Target, a dihydrofolate reductase from Pseudomonadota: MTRLALIAAVARNGIIGVANRLPWHLPEDMKFFRETTRGQPVIMGRKTWESLPDTFRPLPGRHNIVVSRNPDFRAAGATLVTSLPGALTAAGDADTAYLIGGAELYRQALPLADRLVLTEIDRD

Starting minibinder, 67 residues: MSELEETFKEFIDFLKKEGSTPEGQVLLFFVADAMRDKVKGDKEETKEMLDILKESHPSIVEFYENN

Here is the predicted structure of the unmutated complex.
């Protein structure tokens, strides 16, 4: 069964809420982050998909899964699903699928998530 | 007017639009990694990118320098 990991960035004041059963991880560099997610599915909402530049859609080296309640939405190069559980089914035999945004999907995913991967940003 | 120049313009536009939000910061890791692959050892293009970013997005420059 594919695990669900949430990847989130937080300001130093901890803007994003934390379920008390999720371990907090703070990836220190891009190499670690890239190697952790390489080859694993990434799950995103429609707005997150649309915010990617055309030349970076789909994100390379990963199965891109886009969640949209509009079944007519099209995401060339990605798998379209209509729900977060559908995204986990579409992830197939992957060890972990990584949710990368947006806010509504994060809210839905928190009770389901097996892991929370955080990166801290200094935005002052 | 190369494909790389157009890709760089899209990258900069993405940084301006999305780079200041927590959701954009997550996407930034994936996009910056892909952009690094596109410049792939072209030291002059990489330097140009970093020079442009130094004033507006110093945290992105730091990301590339540390990774």
């Amino acid at each position: 069964m594919t695990r669900l990991a949430l990847i989130a960035a937080v300001a130093r004041n901890g803007i994003i809420g934390v379920a008390n059963r999720l371990p907090w991880h703070l990836p220190e560099d891009m190499k670690f982050f890239r190697e952790t997610t390489r080859g694993q599915p990434v799950i995103m909402g429609r707005k997150t998909w649309e915010s990617l530049p055309d030349t970076f859609r789909p994100l390379p080296g990963r199965h891109n899964i886009v969640v949209s309640r509009n079944p007519d939405f099209r995401a060339a190069g990605a798998t379209l699903v209509t729900s977060l559980p559908g995204a986990l089914t579409a992830a197939g035999d992957a060890d972990t699928a990584y949710l990368i945004g947006g806010a509504e999907l994060y809210r839905q995913a928190l009770p389901l998530a097996d892991r929370l991967v955080l990166t801290e940003i200094d935005r002052d | 007017m190369s494909e790389l120049e157009e890709t760089f313009k899209e990258f900069i536009d993405f940084l301006k639009k999305e780079g200041s939000t927590p959701e954009g910061q997550v996407l930034l890791f994936f996009v910056a990694d892909a952009m690094r692959d596109k410049v792939k050892g072209d030291k002059e293009e990489t330097k140009e990118m970093l020079d442009i970013l130094k004033e507006s997005h110093p945290s992105i420059v730091e990301f590339y320098e540390n990774n």

The site combines a hydrophobic pocket, lined by target I7, A8, A9, F33, L52 and I100, with an exposed loop running through P53, D54, T55 and F56. A target helix carrying D29, M30 and R34 borders it. The binder lays helix 2 into the pocket, helix 1 against the loop and helix 4 beside M30. None of these binders has been made or assayed, so every structure and binding effect is a prediction.

## Positions 14 and 23

What does F14->M/E23->K, in binder helices 1 and 2, do to the starting design?

Predicted affinity decreases. F14 rests against target P53, while E23 only grazes target G102 and A103. Methionine gives up a flat ring suited to proline, and lysine reverses a charge. The variant cannot be placed reliably, and either mutation could be responsible. The starting design remains the current lead.

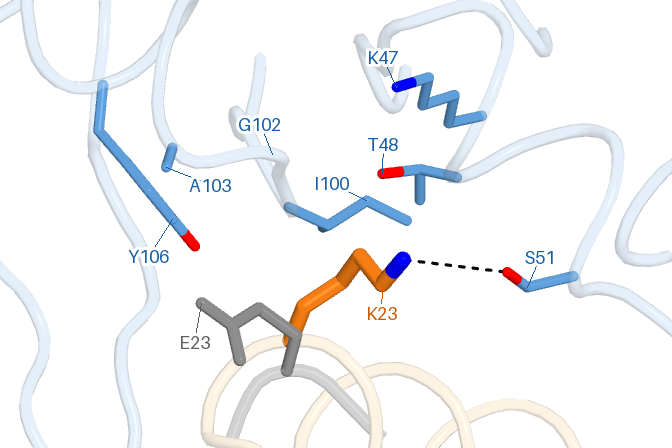
E23->K near target K47, G102 and A103, with the old side chain gray, the new one orange and target residues blue. In every panel, a dashed line is a polar contact in that particular model; the text counts only contacts that most of the models share.

## The last residue

Does N67->Q at the binder's C-terminus matter?

Predicted affinity is essentially unchanged. N67 brushes target M30 and K31, and the longer glutamine finds no lasting partner. Binder H57 and S59 pick up contacts with target N20 and the L22 backbone, respectively, to no evident benefit. The mutation is not kept.

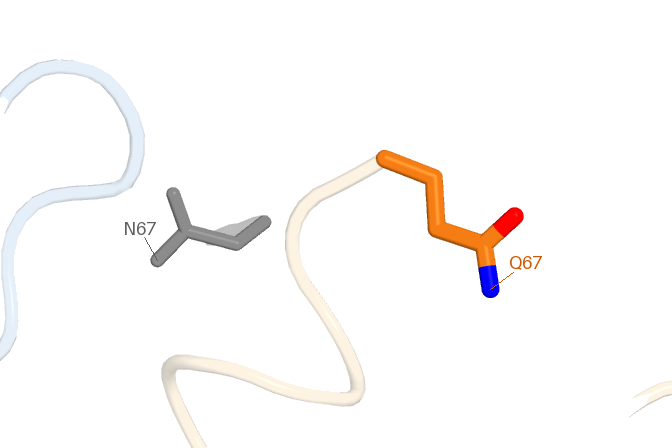
N67->Q, with the old binder laid onto the new pose and no target residue near enough to draw.

## Positions 29 and 31

How does the binder respond to F29->R/V31->M in helix 2?

The result is a large predicted loss. F29 lies against target M30, F33 and T119, and V31 against target F56. One mutation introduces a charge and the other a longer side chain, but without a trustworthy model of the complex their effects cannot be separated. Both are set aside.

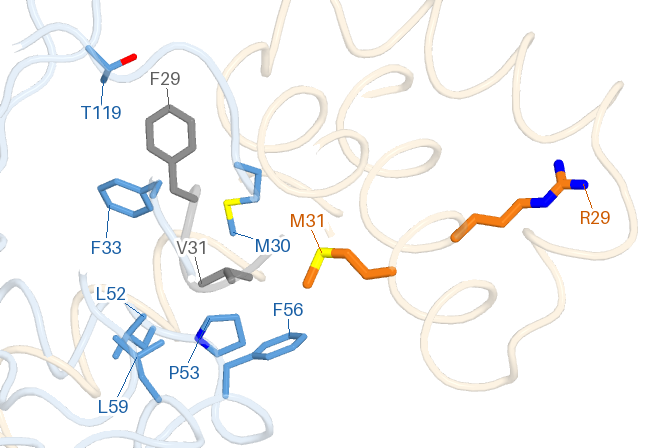
F29->R/V31->M laid onto the earlier design's pose, among target M30, F33, F56 and T119.

## A loop and the terminus

What follows from S20->D/N67->Q, pairing the loop before helix 2 with the terminus?

Affinity is expected to stay about level. S20 has no regular partner, and D20 merely skims target G17 through N20. Q67 again loses its light touch on the target, while binder F30 adds a contact with target I7. Both mutated positions seem peripheral, and the current lead stands.

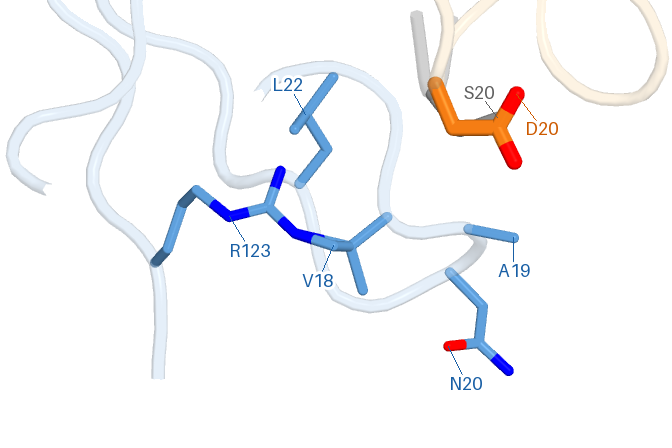
S20->D beside target V18, A19 and N20.

## Valine 26

What happens with V26->A, early in helix 2?

It is expected to reduce affinity. Binder V26 fits against target I7, A8, A9 and I100. The variant's placement is uncertain, but removing two methyl groups probably leaves this hydrophobic recess underfilled. Valine stays.

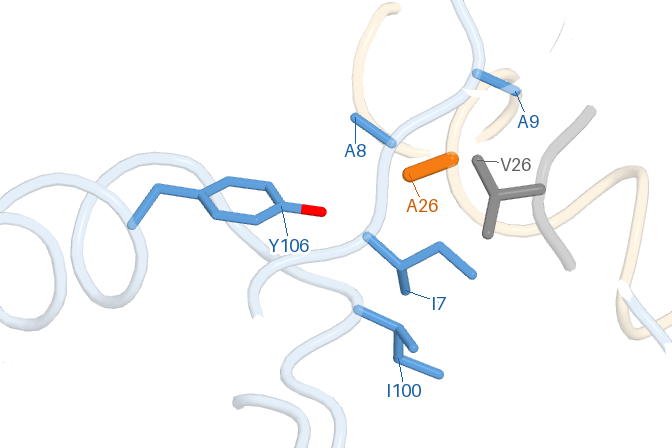
V26->A among target I7, A8, A9 and I100.

## Arginine 36

How does R36->Y, late in helix 2, fare?

It is predicted to stabilize the complex. Binder R36 sits close to target R34, placing positive charges together. Tyrosine makes no persistent contact here, so relief of repulsion is the likely explanation. Elsewhere, binder T7 now meets target T55, binder F63 meets target K31, and binder Y64 meets target M30. This variant becomes the current lead.

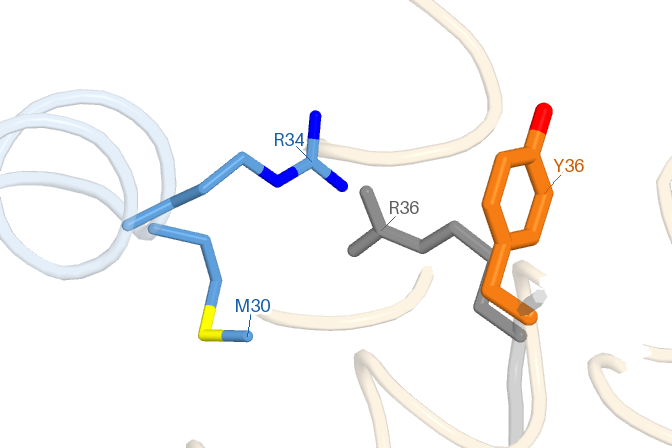
R36->Y near target M30 and R34.

## Aromatics at 29 and 31

What is the effect of F29->W/V31->F in helix 2?

Predicted affinity decreases sharply. W29 keeps target M30 and F33 but loses T119, while F31 reaches target P53 as well as F56. Binder D33 gains a salt bridge to target R38, yet binder F30, K38 and Y64 lose contact with target F33, F56 and M30, respectively. The added bulk may unseat helix 2, though neither mutation is isolated. The current lead is retained.

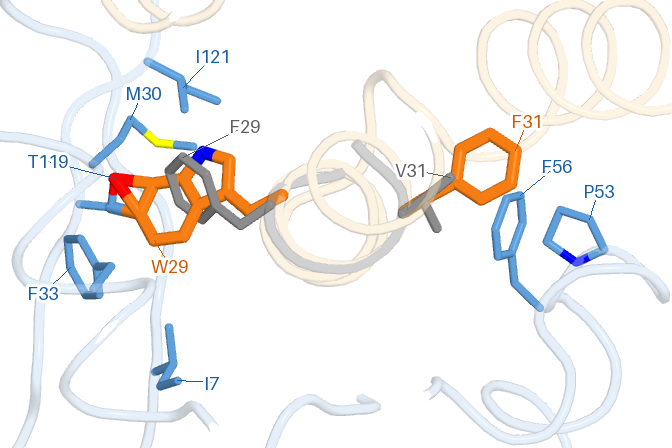
F29->W/V31->F with target M30, F33, P53, F56 and T119.

## Tyrosine 64

Where does Y64->N in helix 4 leave the design?

It is predicted to destabilize the complex severely. Binder Y64 leans on target M30, and a small polar amide is a poor substitute for a ring against methionine. No dependable binding geometry emerges, and weaker support for the binder's own fold is also possible. Tyrosine stays.

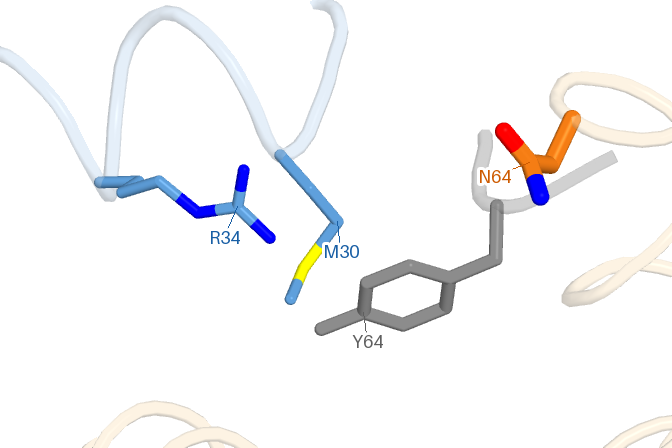
Y64->N laid onto the earlier design's pose, near target M30 and R34.

## Two tryptophans

What comes of P22->W/M35->W, toward opposite ends of helix 2?

The pair is expected to reduce affinity greatly. Binder P22 nestles against target A9 and I121, and binder M35 against target F56. Tryptophan might crowd either spot, and proline may also help start the helix. The modelled complex is too uncertain to tell, and neither mutation is adopted.

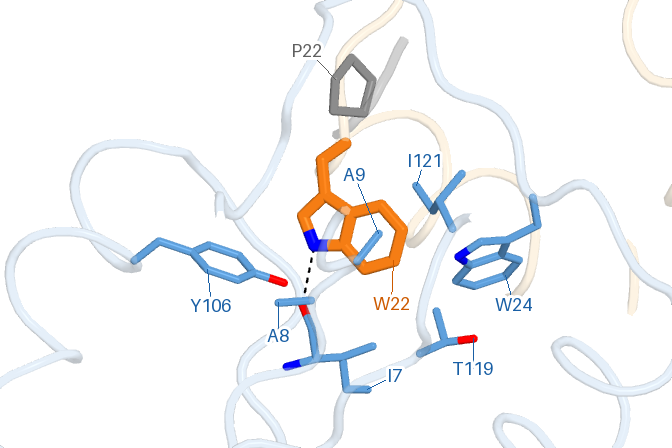
P22->W near target A9, W24 and I121.

## Threonine 21

How much does T21->V, just before helix 2, change things?

It brings a large predicted loss. Binder T21 has no consistent target partner and the variant has no clear placement, so contacts do not explain this. A threonine hydroxyl here could cap the helix, which the similarly shaped valine cannot do. Threonine stays.

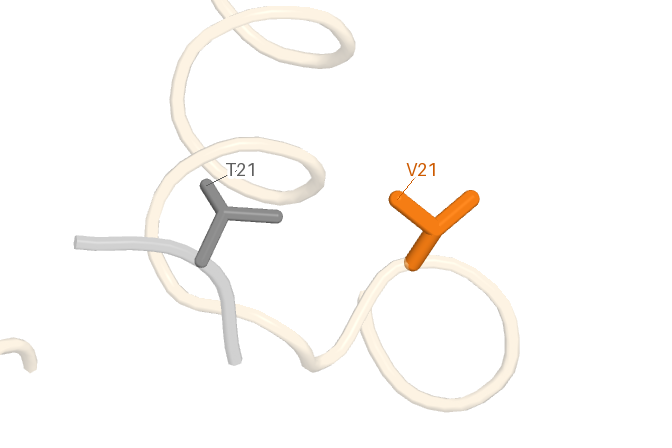
T21->V laid onto the earlier design's pose, with no target residue near enough to draw.

## Glutamate 10

What does E10->W do in helix 1?

Predicted affinity decreases. Binder E10 touches target P53 and hydrogen-bonds to the D54 and T55 backbone and the T55 side chain, although its charge lies near D54. Tryptophan covers target P53 and F56 but forfeits those bonds, and binder F14 loses P53. New hydrogen bonds from binder E3 and T7 to target T55 apparently do not compensate. The mutation is dropped.

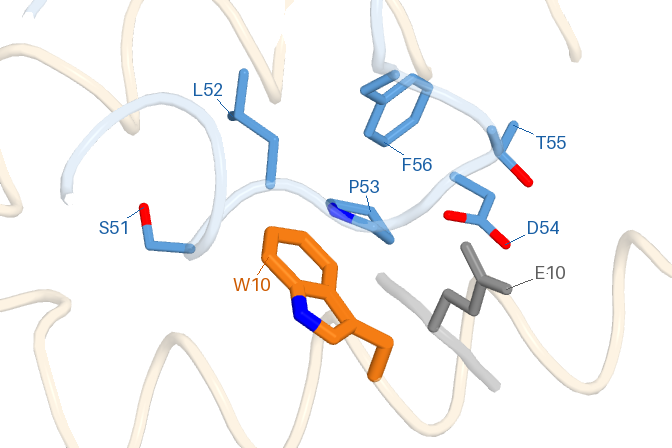
E10->W against target P53, D54, T55 and F56.

## Positions 10 and 29

How does E10->Q/F29->R, spanning helices 1 and 2, compare with the current lead?

It is expected to enhance affinity. Q10 preserves the hydrogen bonds to the target loop without a negative charge beside D54. R29 still lies along target M30 and F33, while forming a salt bridge with target D29 and hydrogen bonds to T119 and the E120 backbone. Binder D33 and D37 also gain salt bridges to target R38, and binder F11 contacts target F56.

Either mutation could drive the gain, and both enter the current lead. The earlier predicted loss with F29->R may therefore reflect V31->M or the different background.

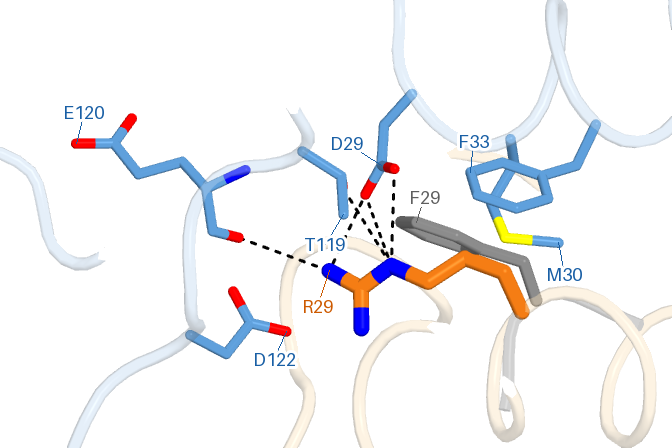
F29->R among target D29, M30, F33, T119 and E120.

## Positions 33 and 65

What results from D33->E/E65->K, in helices 2 and 4?

Predicted affinity decreases steeply. Binder D33 forms salt bridges with target R34 and R38, whereas E33 still touches R34 but pairs with R62. The binder shifts, its R29 loses some contact with target D29 and its bond to E120, and its Y64 leaves target M30. Position 65 has no stable target contact either way. The longer acid is the likelier cause, though K65 could act indirectly. Neither is kept.

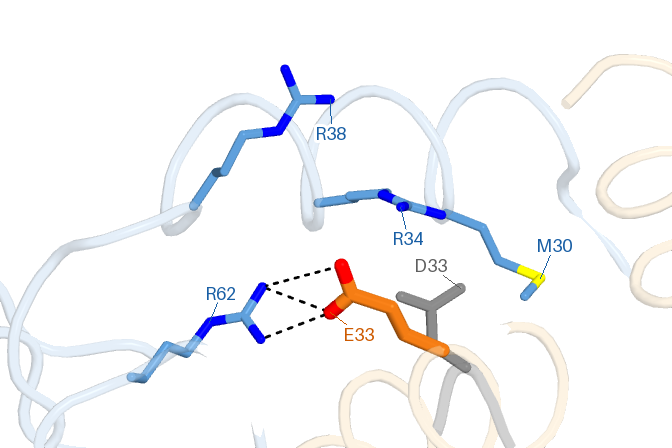
D33->E near target R34, R38 and R62.

## Serine 20

What does the loop mutation S20->D do alone?

Predicted affinity holds steady. Neither serine nor aspartate engages the target consistently, in keeping with a peripheral position. The current lead is unchanged.

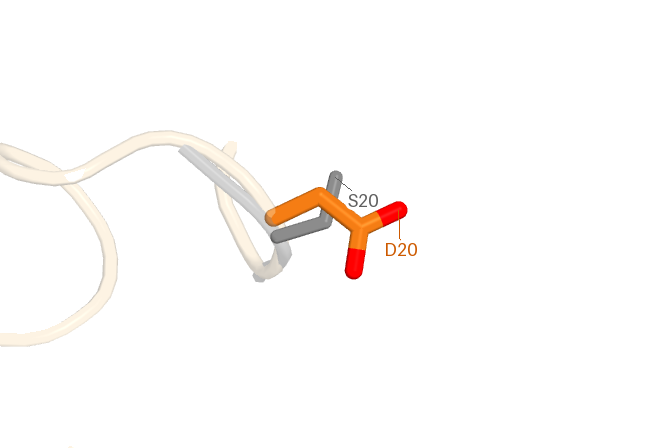
S20->D, with no target residue near enough to draw.

## Positions 59 and 67

What about S59->D/N67->Q, in helix 4 and at the terminus?

The outcome is a predicted gain, which the contacts do not explain. Binder S59 hydrogen-bonds to target D122, while D59 loses that bond and approaches the like-charged target D29. Q67 only grazes target R34, and binder R29 loses its hydrogen bonds to target T119 and E120. N67->Q was neutral earlier, hinting at a role for D59, but on a different background. Both are carried forward.

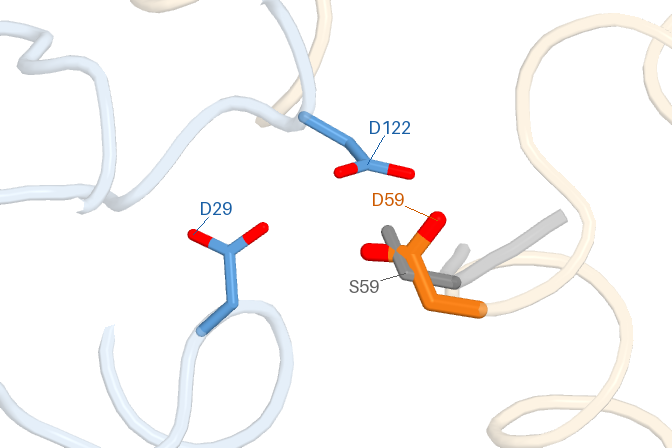
S59->D near target D29 and D122.

## Positions 7 and 57

How does T7->A/H57->R, in helix 1 and the loop before helix 4, turn out?

It is predicted to destabilize the complex. Binder T7 sits against target T55 and F56, which alanine scarcely reaches. Neither residue at 57 holds a target contact. Binder D33 gains target M30, but binder R29 loses its salt bridge to target D29. Reduced packing at 7 or an indirect effect of R57 could be responsible, and both are discarded.

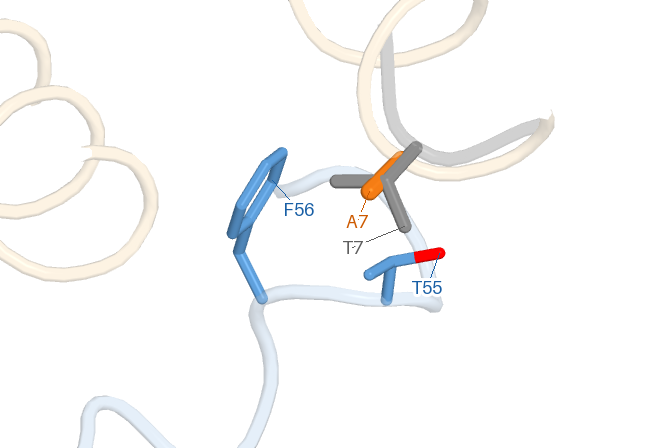
T7->A beside target T55 and F56.

## What the target wants

The best design carries E10->Q/F29->R/R36->Y/S59->D/N67->Q, with a confidently modelled interface and a large predicted gain over the start.

Final sequence: MSELEETFKQFIDFLKKEGSTPEGQVLLRFVADAMYDKVKGDKEETKEMLDILKESHPDIVEFYENQ

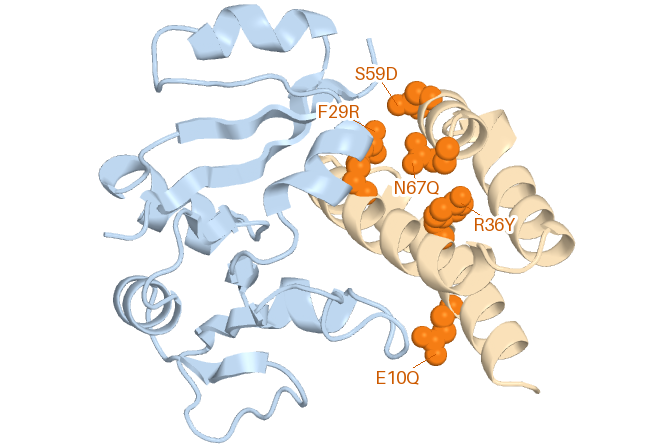
The final complex, with the target pale blue, the binder pale orange and side chains differing from the start as orange spheres.

The predictions favor a hydrophobic center, with binder V26, L27 and F30 filling the pocket around target I100. Binder T7, F11, V31, A34, M35 and K38 surround target F56, and binder F14 covers target P53. Binder I60, F63 and Y64 enclose target M30, with the ring at 64 especially worth keeping.

At the edges, they favor matched polar groups: a neutral hydrogen-bonding glutamine at binder position 10 for the target loop, arginine at 29 for target D29, and aspartates at 33 and 37 for target R38, with 33 also pairing with R34. Position 36 does better with tyrosine, which finally rests against target R34, than with a positive charge.

The predictions argue against shrinking binder V26 or Y64, replacing T21 with valine, or putting tryptophan at 10. Extra bulk at 22, 31 or 35 and a longer acid at 33 are also suspect, though each appears only in paired mutations. Positions 20 and 67 seem tolerant of the polar substitutions tried.